Redesigning a nanobody against an SRPBCC family protein

The surface this nanobody covers is a patch of strands and neighbouring loops on an SRPBCC family protein from Streptomyces alkaliphilus, where aromatic and aliphatic side chains lie among acidic ones. All structures here are computed, so every effect on binding is a prediction rather than a measurement.

The target, possibly one domain of the protein: MLKVGSLDSPSAALTLSRPVRPFDDELMLDFLVTARGEWGRVETAVSVWVTDGLGDFLASLSEDFRGWKGSRVWKSPDHSLRVSAEHRSRGRVHLTWTLSGTDIERPWDFSCTTVHPAGEDMRHLAADVRDFLRVATE

The starting nanobody: QVQLVESGGGLVQPGGSLRLSCAASGFTFSNYIMNWYRQVPGQGLEWVTSIFYTGNSGYADSVKGRFTVSRDNPKSTVSLQMNSLKPEDTGVYYCMAYNKFAGGRYHWGQGTQVTVSS

Structure prediction before any mutation:
């Protein structure tokens, strides 16, 4: 299980959990993303390629610690998870996590934001995500 | 009743092309990841490619750049365009449907033979 912390909340607002390899081919992973708050809980299943670049996407943000204009976006191949990153004042990276339902005939989405210091803290998050995704390969 | 029916296999010379098709029925096609696997003589079952309902796809290294998977969700079909075929691509090609939610459900077709030979 991986908890994604935020500067504005010491409690984990977002959790990645239960990684599983649905195939023997070692190229696809499924995992759960859960958002929690006082309002309740939202959860969806996400499928990614083992070589999918969520960790690499986050690492690229840490390399641009001076910032960028607008949003940078990563989407899972099934579009059930979208991560939008904005670099804001005081060297803060705002990650907006958009969760979408697994049944495309009954669509829903939910978004929440986590705030991270640019640079080293973002690099640690990228490493943690890479390690989380690697566990299913072992 | 779930059915996956492959077609388009045959005999082709090295360097040639084939297009395989898989027609699906009996389940909500757009909720499934569609896959091609192959049984190569003298080897086990090998993953070839997968495609999400979104069109996003992945390929085994051995076929990357030569094969292209596509799907038509309204028609419940998935296709595999195979170009620059090699003798090592010879095998029985299976269509497989997988529901990505925990517990996974699998549906397999009966396969179509592809033979690449001079």
């Amino acid at each position: 299980m991986l908890k994604v912390g935020s500067l504005d909340s010491p409690s984990a607002a977002l959790t990645l959990s239960r990684p599983v390899r649905p195939f023997d081919d070692e190229l696809m992973l499924d995992f759960l993303v859960t958002a929690r708050g006082e309002w309740g809980r939202v959860e969806t299943a996400v499928s990614v390629w083992v070589t999918d670049g969520l960790g690499d996407f986050l690492a690229s943000l840490s390399e641009d610690f001076r910032g960028w204009k607008g949003s940078r976006v990563w989407k899972s191949p099934d579009h059930s998870l979208r991560v939008s990153a904005e670099h804001r004042s005081r060297g803060r990276v705002h990650l907006t996590w958009t969760l979408s339902g697994t049944d495309i005939e009954r669509p829903w989405d939910f978004s929440c934001t986590t705030v991270h210091p640019a640079g080293e803290d973002m690099r640690h998050l990228a490493a943690d995500v890479r390690d989380f995704l690697r566990v299913a390969t072992e | 009743q779930v059915q996956l029916v492959e077609s388009g296999g045959g005999l082709v010379q090295p360097g040639g092309s084939l297009r395989l098709s898989c027609a699906a029925s009996g389940f909500t096609f757009s909720n499934y990841i569609m896959n091609w696997y192959r049984q190569v003589p003298g080897q086990g079952l090998e993953w070839v490619t997968s495609i999400f309902y979104t069109g996003n796809s992945g390929y085994a290294d051995s076929v990357k750049g030569r094969f292209t998977v596509s799907r038509d969700n309204p028609k419940s079909t998935v296709s595999l365009q195979m170009n620059s075929l090699k003798p090592e691509d010879t095998g029985v090609y299976y269509c497989m449907a997988y529901n990505k939610f925990a517990g996974g459900r699998y549906h397999w077709g009966q396969g179509t033979q592809v033979t690449v030979s001079s």

Numbering runs sequentially along each chain and follows no antibody scheme. The binder's three variable loops are CDR1, CDR2 and CDR3. Every swap is made in the binder, and each variant is built on and compared with the best design so far, initially the starting nanobody.

Variant 1. Plainly put, does pairing T28R with S50I help or harm binding? Prediction: it harms. Beforehand, CDR1's Thr28 only grazes target Glu105, while CDR2's Ser50 rests against target Trp49. The variant cannot be placed reliably on the target. A branched isoleucine may crowd the tryptophan, but either swap could be responsible, and both are dropped.

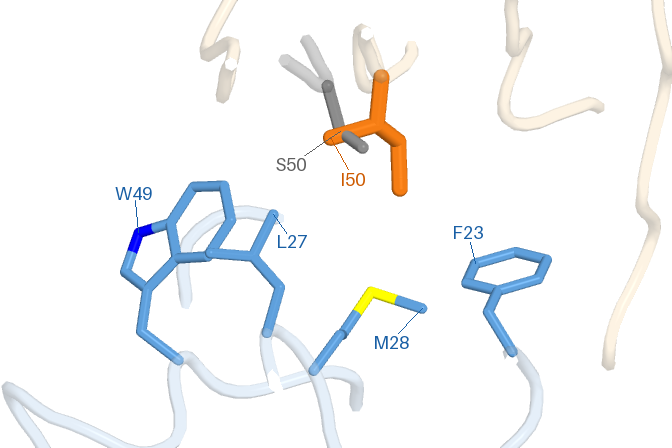
S50I beside target Phe23, Leu27, Met28 and Trp49, with the old side chain gray, the new one orange and the target's residues blue. Throughout, dashed lines are the polar contacts of just the one model drawn; the description keeps to bonds found in a majority of the models.

Variant 2. Say we engineer in Y53D and Y98V: gain, loss or no real change? Prediction: a large loss. CDR2's Tyr53 hydrogen-bonds to the backbone of target Asp78 and leans on target Ile104. CDR3's Tyr98 covers target Pro22 and Phe23 and hydrogen-bonds to target Asp30. With both rings gone, no dependable complex emerges. Lost packing and a new negative charge near Asp78 are both plausible causes. We keep the tyrosines.

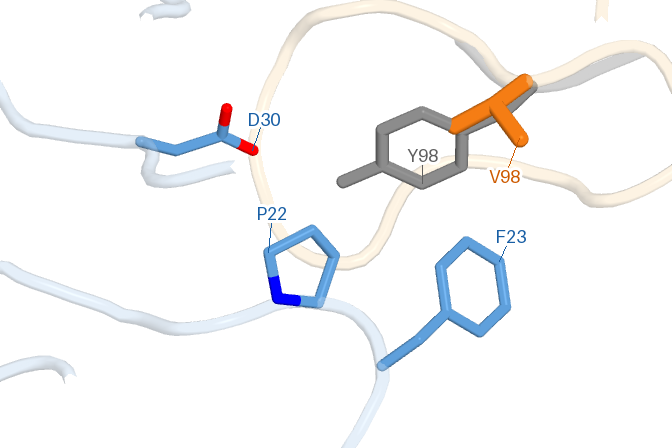
Y98V with target Pro22, Phe23 and Asp30.

Variant 3. Does a variant carrying N35T and N56M bind more or less avidly than the best design so far? Prediction: less avidly. CDR1's Asn35 merely brushes target Phe23, whereas CDR2's Asn56 hydrogen-bonds to target Trp49 and sits against target Pro77. The new pose is uncertain. Methionine is a poor substitute for a hydrogen-bonding amide, which makes N56M a suspect, though this pair cannot establish that. Neither swap stays.

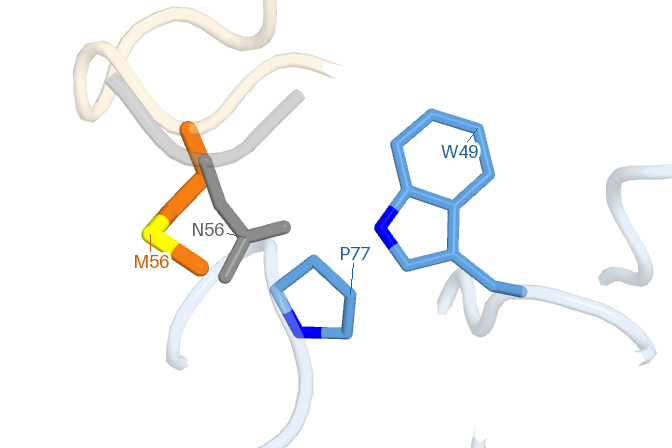
N56M with target Trp49 and Pro77.

Variant 4. How do I33L and Y98F look for binding? Prediction: unremarkable, with binding about unchanged. In CDR1, Ile33 contacts target Met28, and leucine reaches target Phe23 as well. In CDR3, Phe98 still covers target Pro22 and Phe23 but, lacking a hydroxyl, gives up the hydrogen bond to target Asp30. A gain and a loss may cancel, or both may be minor. The starting design stands.

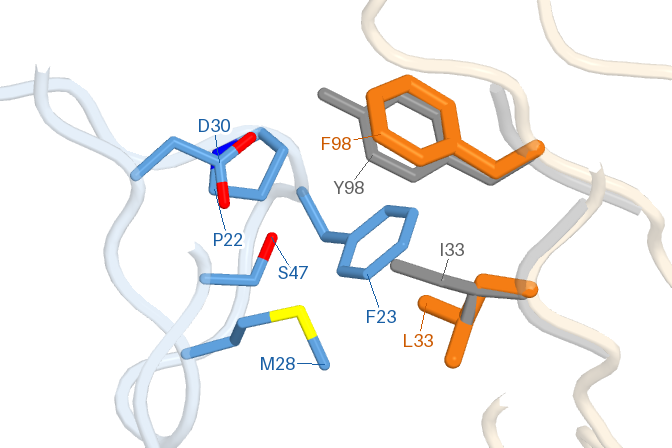
Y98F and I33L with target Pro22, Phe23, Met28, Asp30 and Ser47.

Variant 5. Is S57P favourable or unfavourable for binding? Prediction: unfavourable. CDR2's Ser57 hardly touches target Trp49, yet with proline there the binder has no convincing placement. So faint a contact does not explain the result. Proline restricts the backbone and removes its amide hydrogen, so it may distort the stretch that presents the binder's Asn56. Serine stays.

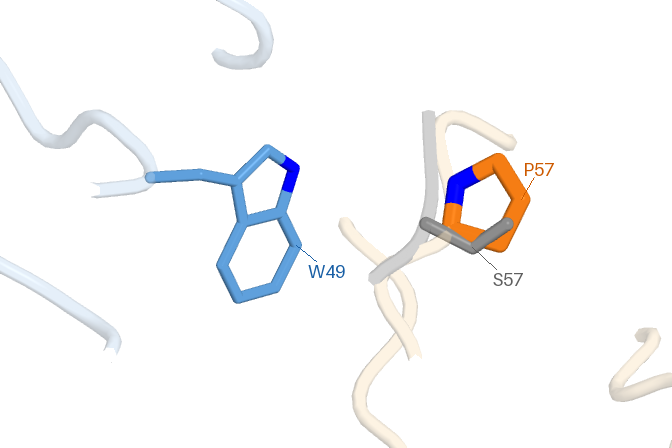
S57P beside target Trp49.

Variant 6. Is binding impaired by F52R together with G58P? Prediction: yes, severely. Both lie in CDR2, where Phe52 nestles among target Met28, Ser47, Trp49, Pro77 and Asp78, and Gly58 just skims Trp49. The variant has no trustworthy pose. Arginine probably fills the ring's place poorly, even with an aspartate nearby, and proline may strain the backbone. Both are discarded.

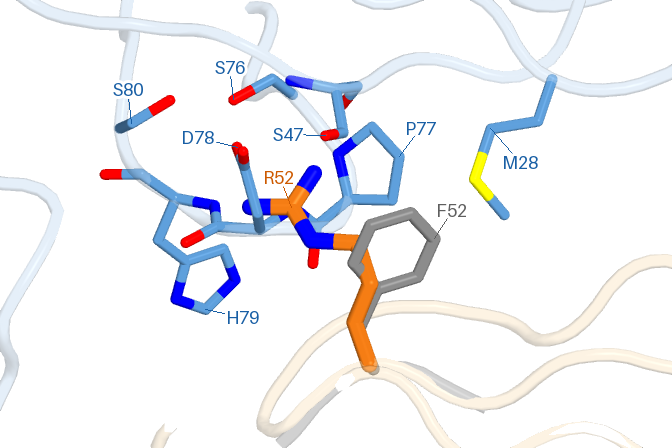
F52R, laid onto the earlier design's pose, with target Met28, Ser47, Pro77 and Asp78 among the residues drawn.

Variant 7. Do F101Y and Y106F, both in CDR3, help or harm? Prediction: neither, really. Phe101 lies against target Ala45, while tyrosine there hydrogen-bonds to target Ser80 instead. At binder position 106, phenylalanine keeps the contact with target Phe23 but loses the hydrogen bond to the backbone of target Pro22. One hydroxyl is added and another removed, for no evident profit, so the pair is not adopted.

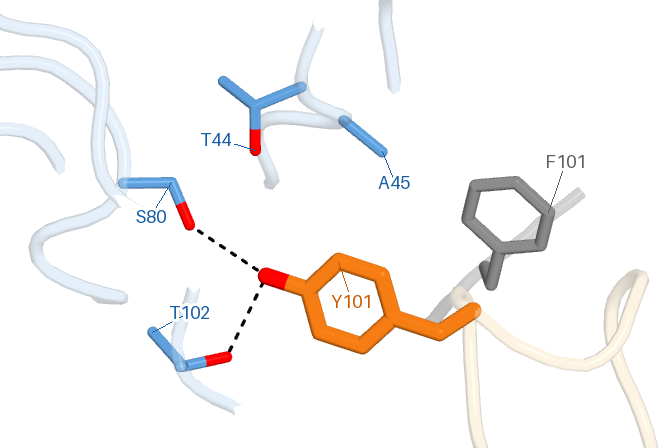
F101Y with target Thr44, Ala45, Ser80 and Thr102.

Variant 8. Suppose we introduce S30T and Y106L: does binding gain, lose or hold? Prediction: no real change. CDR1's Ser30 rests on target Ile104, which threonine only grazes. CDR3's Leu106 loses the tyrosine's hydrogen bond to target Pro22 and most of its contact with target Phe23. These thinner contacts apparently cost little, suggesting that the ring at binder position 106 is not essential. Nothing is carried forward.

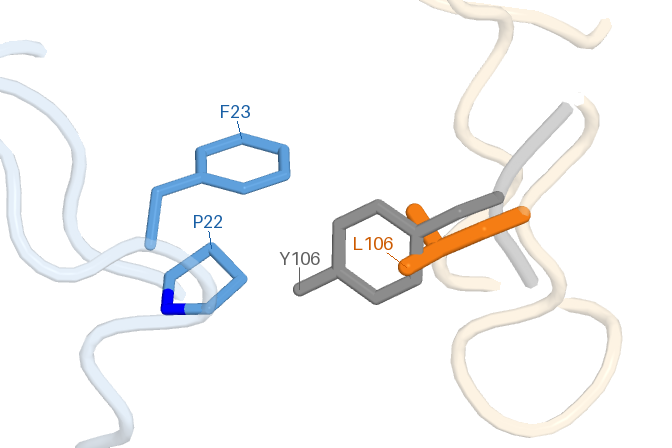
Y106L with target Pro22 and Phe23.

Variant 9. With T54S and G58L in CDR2, is the target bound more or less avidly? Prediction: far less avidly. Thr54 hydrogen-bonds to the backbone of target Pro77 and fits against target Asp78 and His79, while Gly58 lies at the edge of target Trp49. The variant's position on the target is unresolved. Serine keeps a hydroxyl but lacks threonine's methyl group, and leucine adds branched bulk. Either could matter, and neither is kept.

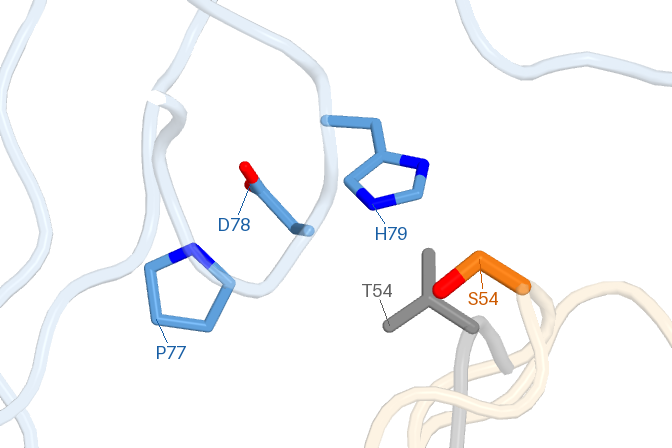
T54S with target Pro77, Asp78 and His79.

Variant 10. What is the outlook for N31P with Y98K? Prediction: binding stays much the same. In CDR1, proline gives up Asn31's hydrogen bond to the backbone of target Ile104 and makes no lasting contact. In CDR3, Lys98 still touches target Pro22 but trades target Phe23 and Asp30 for a salt bridge with target Glu26. The binder's Lys100 also gains a hydrogen bond to the backbone of target Ala45. The new polar contacts may offset the losses, and the starting design remains our reference.

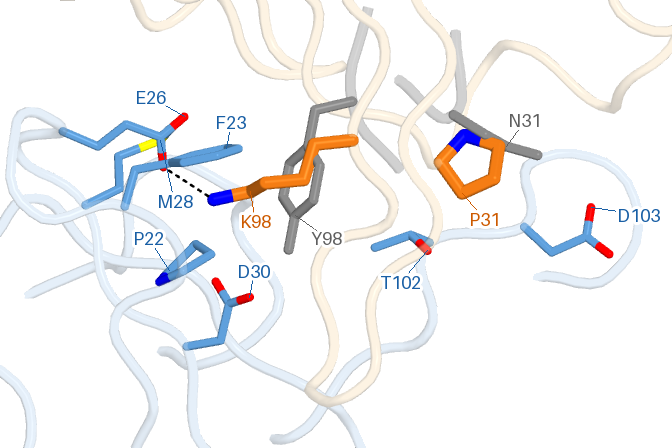
Y98K and N31P with target Pro22, Phe23, Glu26, Asp30 and Asp103 among the residues drawn.

Variant 11. Would you call F101W favourable or unfavourable? Prediction: neither; it looks neutral. Where CDR3's Phe101 meets target Ala45, the larger tryptophan spreads over target Thr44, Ala45 and Thr102 and hydrogen-bonds to that last residue. The extra contact brings no computed benefit, which suggests that this position contributes little. The swap is set aside.

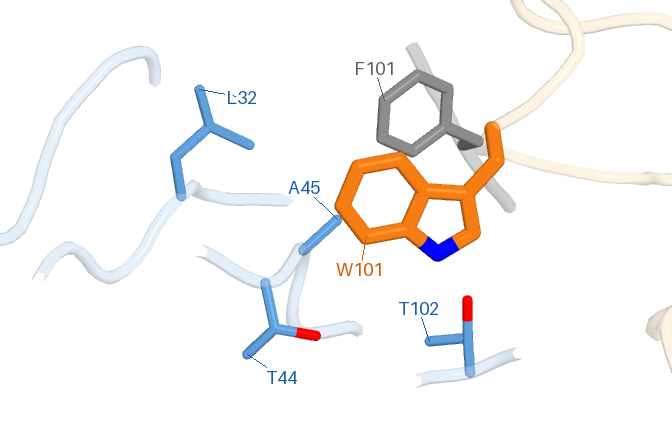
F101W with target Leu32, Thr44, Ala45 and Thr102.

Variant 12. Does N56L impair binding? Prediction: yes, it does. Leucine in CDR2 preserves the contact with target Pro77 but cannot make Asn56's hydrogen bond to target Trp49. The binder's Tyr53 newly presses against target Asp78, without making up the difference. This lone swap, consistent with the methionine in variant 3, suggests that the position needs its polar amide. Asparagine stays.

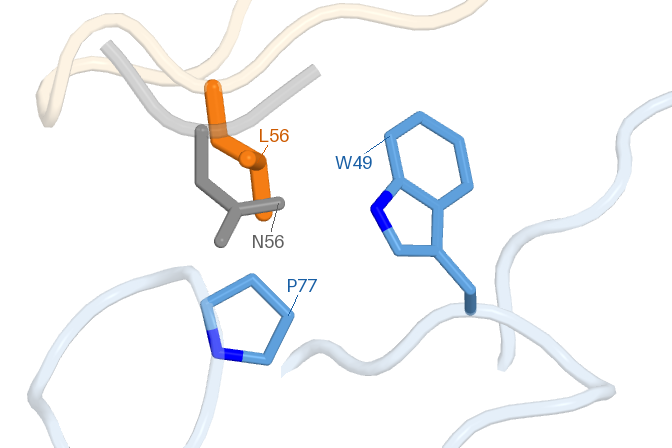
N56L with target Trp49 and Pro77.

Variant 13. In plain terms, do S30L and A102R help or harm? Prediction: they help. CDR1's Leu30 sits against target Ile104 as serine did, now offering a nonpolar partner to a nonpolar side chain. At position 102 of CDR3, neither alanine nor arginine holds a steady contact, although positive charge may suit this acidic target. The framework's Tyr37 also gains contact with target Phe23. We cannot divide the credit, and both swaps enter the best design so far.

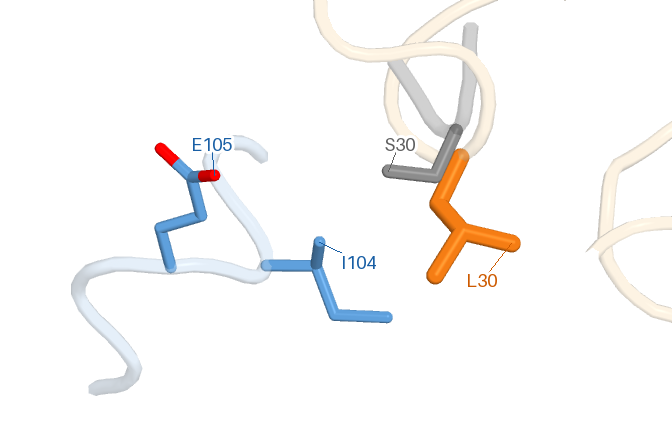
S30L with target Ile104 and Glu105.

Variant 14. Say we now add N31R and S50Y: gain, loss or no real change? Prediction: a heavy loss. In the current design, CDR1's Asn31 hydrogen-bonds to target Asp103 and the backbone of target Ile104, and CDR2's Ser50 adjoins target Trp49. No credible pose remains after the swaps. Binder position 31 accepted proline in variant 10, whereas both variants that enlarge Ser50 fare badly. Crowding at Trp49 is therefore a reasonable but unproven explanation. Both swaps are dropped.

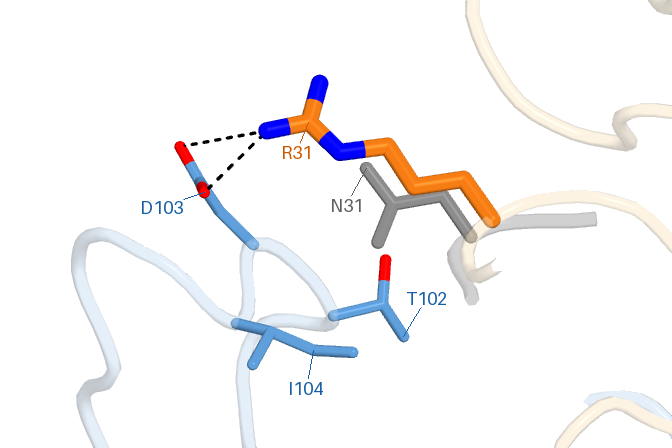
N31R with target Thr102, Asp103 and Ile104.

Variant 15. Do S57P and R105K make the binder more or less avid? Prediction: much less avid. CDR2's Pro57 grazes target Trp49 just as serine does, and neither arginine nor lysine at CDR3 position 105 engages the target steadily. Farther off, the binder's Thr28 loses its contact with target Glu105. These contacts hardly account for so large a drop. Since S57P alone is predicted to hurt in variant 5, backbone strain is the likelier cause. We keep neither swap.

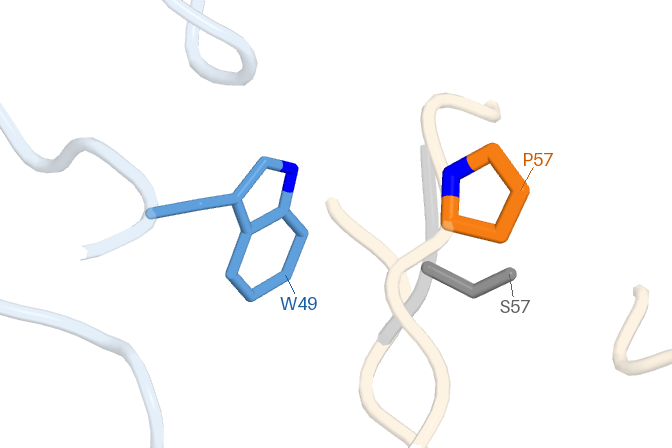
S57P next to target Trp49.

Variant 16. How does I33L look on its own? Prediction: promising, as binding improves. Leucine in CDR1 retains isoleucine's contact with target Met28 and extends to target Phe23, while the framework's Tyr37 loses touch with that ring. Branching farther from the backbone probably lets leucine span the two nonpolar side chains. In variant 4, Y98F may have masked this benefit, though the parent design also differed. I33L joins the best design so far.

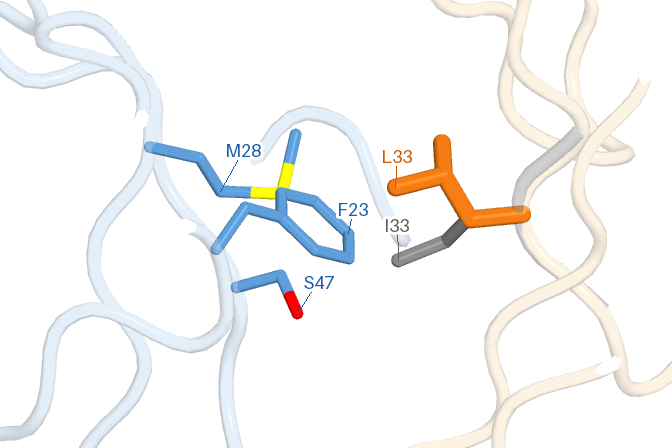
I33L with target Phe23, Met28 and Ser47.

Variant 17. Is the combination of F52R and Y106M favourable or unfavourable? Prediction: strongly unfavourable. It removes CDR2's Phe52 from its seat among target Met28, Ser47, Trp49, Pro77 and Asp78, and CDR3's Tyr106 from target Pro22 and Phe23. The complex can no longer be modelled with confidence. Earlier replacements of Tyr106 are tolerated, while both variants containing F52R fall sharply, so suspicion rests mainly on the arginine. Both rings stay.

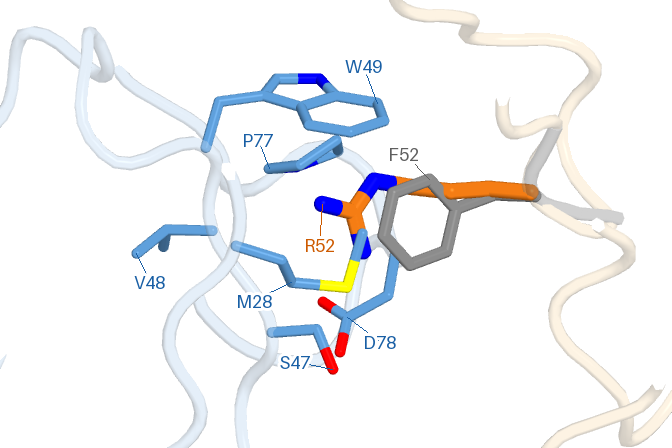
F52R, laid onto the earlier design's pose, with target Met28, Ser47, Val48, Trp49, Pro77 and Asp78.

Variant 18. Is binding impaired by G58R and F101V? Prediction: not at all; it is enhanced. Where CDR2's Gly58 barely reaches target Trp49, arginine lies against the ring and forms a salt bridge with target Asp52. Its long, flexible chain and charged tip may suit this spot in a way that the proline and leucine of earlier pairs do not. CDR3's Val101 only brushes target Thr102, as phenylalanine does in the parent design. The contacts point to G58R, although it is never tested alone. Both swaps are kept.

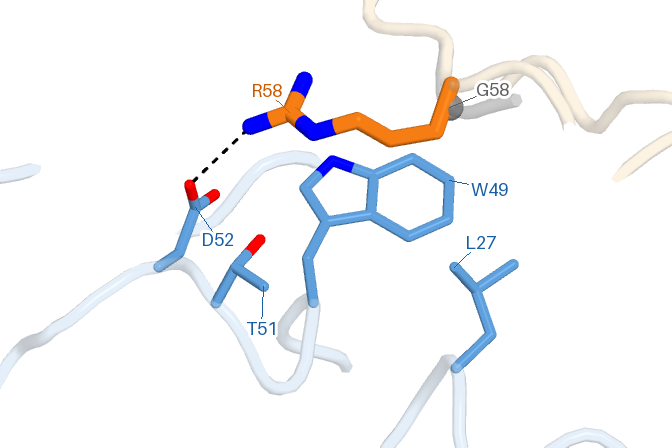
G58R with target Leu27, Trp49, Thr51 and Asp52.

Variant 18 is the best design overall, carrying S30L, I33L, G58R, F101V and A102R. It has a confidently modelled interface and is predicted to bind far better than the starting nanobody.

Its sequence: QVQLVESGGGLVQPGGSLRLSCAASGFTFLNYLMNWYRQVPGQGLEWVTSIFYTGNSRYADSVKGRFTVSRDNPKSTVSLQMNSLKPEDTGVYYCMAYNKVRGGRYHWGQGTQVTVSS

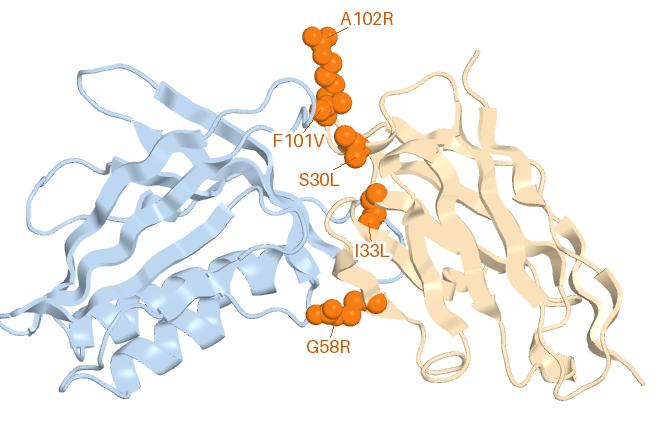
The whole final complex, with the target pale blue, the binder pale orange and the side chains that differ from the start as orange spheres.

What, then, does this target want from a binder? Around target Trp49 and the loop from Pro77 to His79, the predictions favor a closely fitted CDR2: small Ser50, aromatic Phe52 and Tyr53, Thr54 bonding to the target backbone, Asn56 bonding to the tryptophan, and a long, basic Arg58 reaching target Asp52. Of these, only Asn56 is tested by a lone swap.

Over target Phe23 and Met28, the predictions favor leucine at binder position 33, alongside the binder's Tyr98. The binder's Leu30 gives target Ile104 a nonpolar partner, and its Lys100, never varied, pairs with target Asp78. Binder positions 101 and 106 appear more forgiving.

The predictions argue against proline at binder position 57 and nonpolar replacements for Asn56. On the evidence of paired swaps, they also discourage arginine at binder position 52, bulk at 50, and giving up the tyrosines at 53 and 98 together.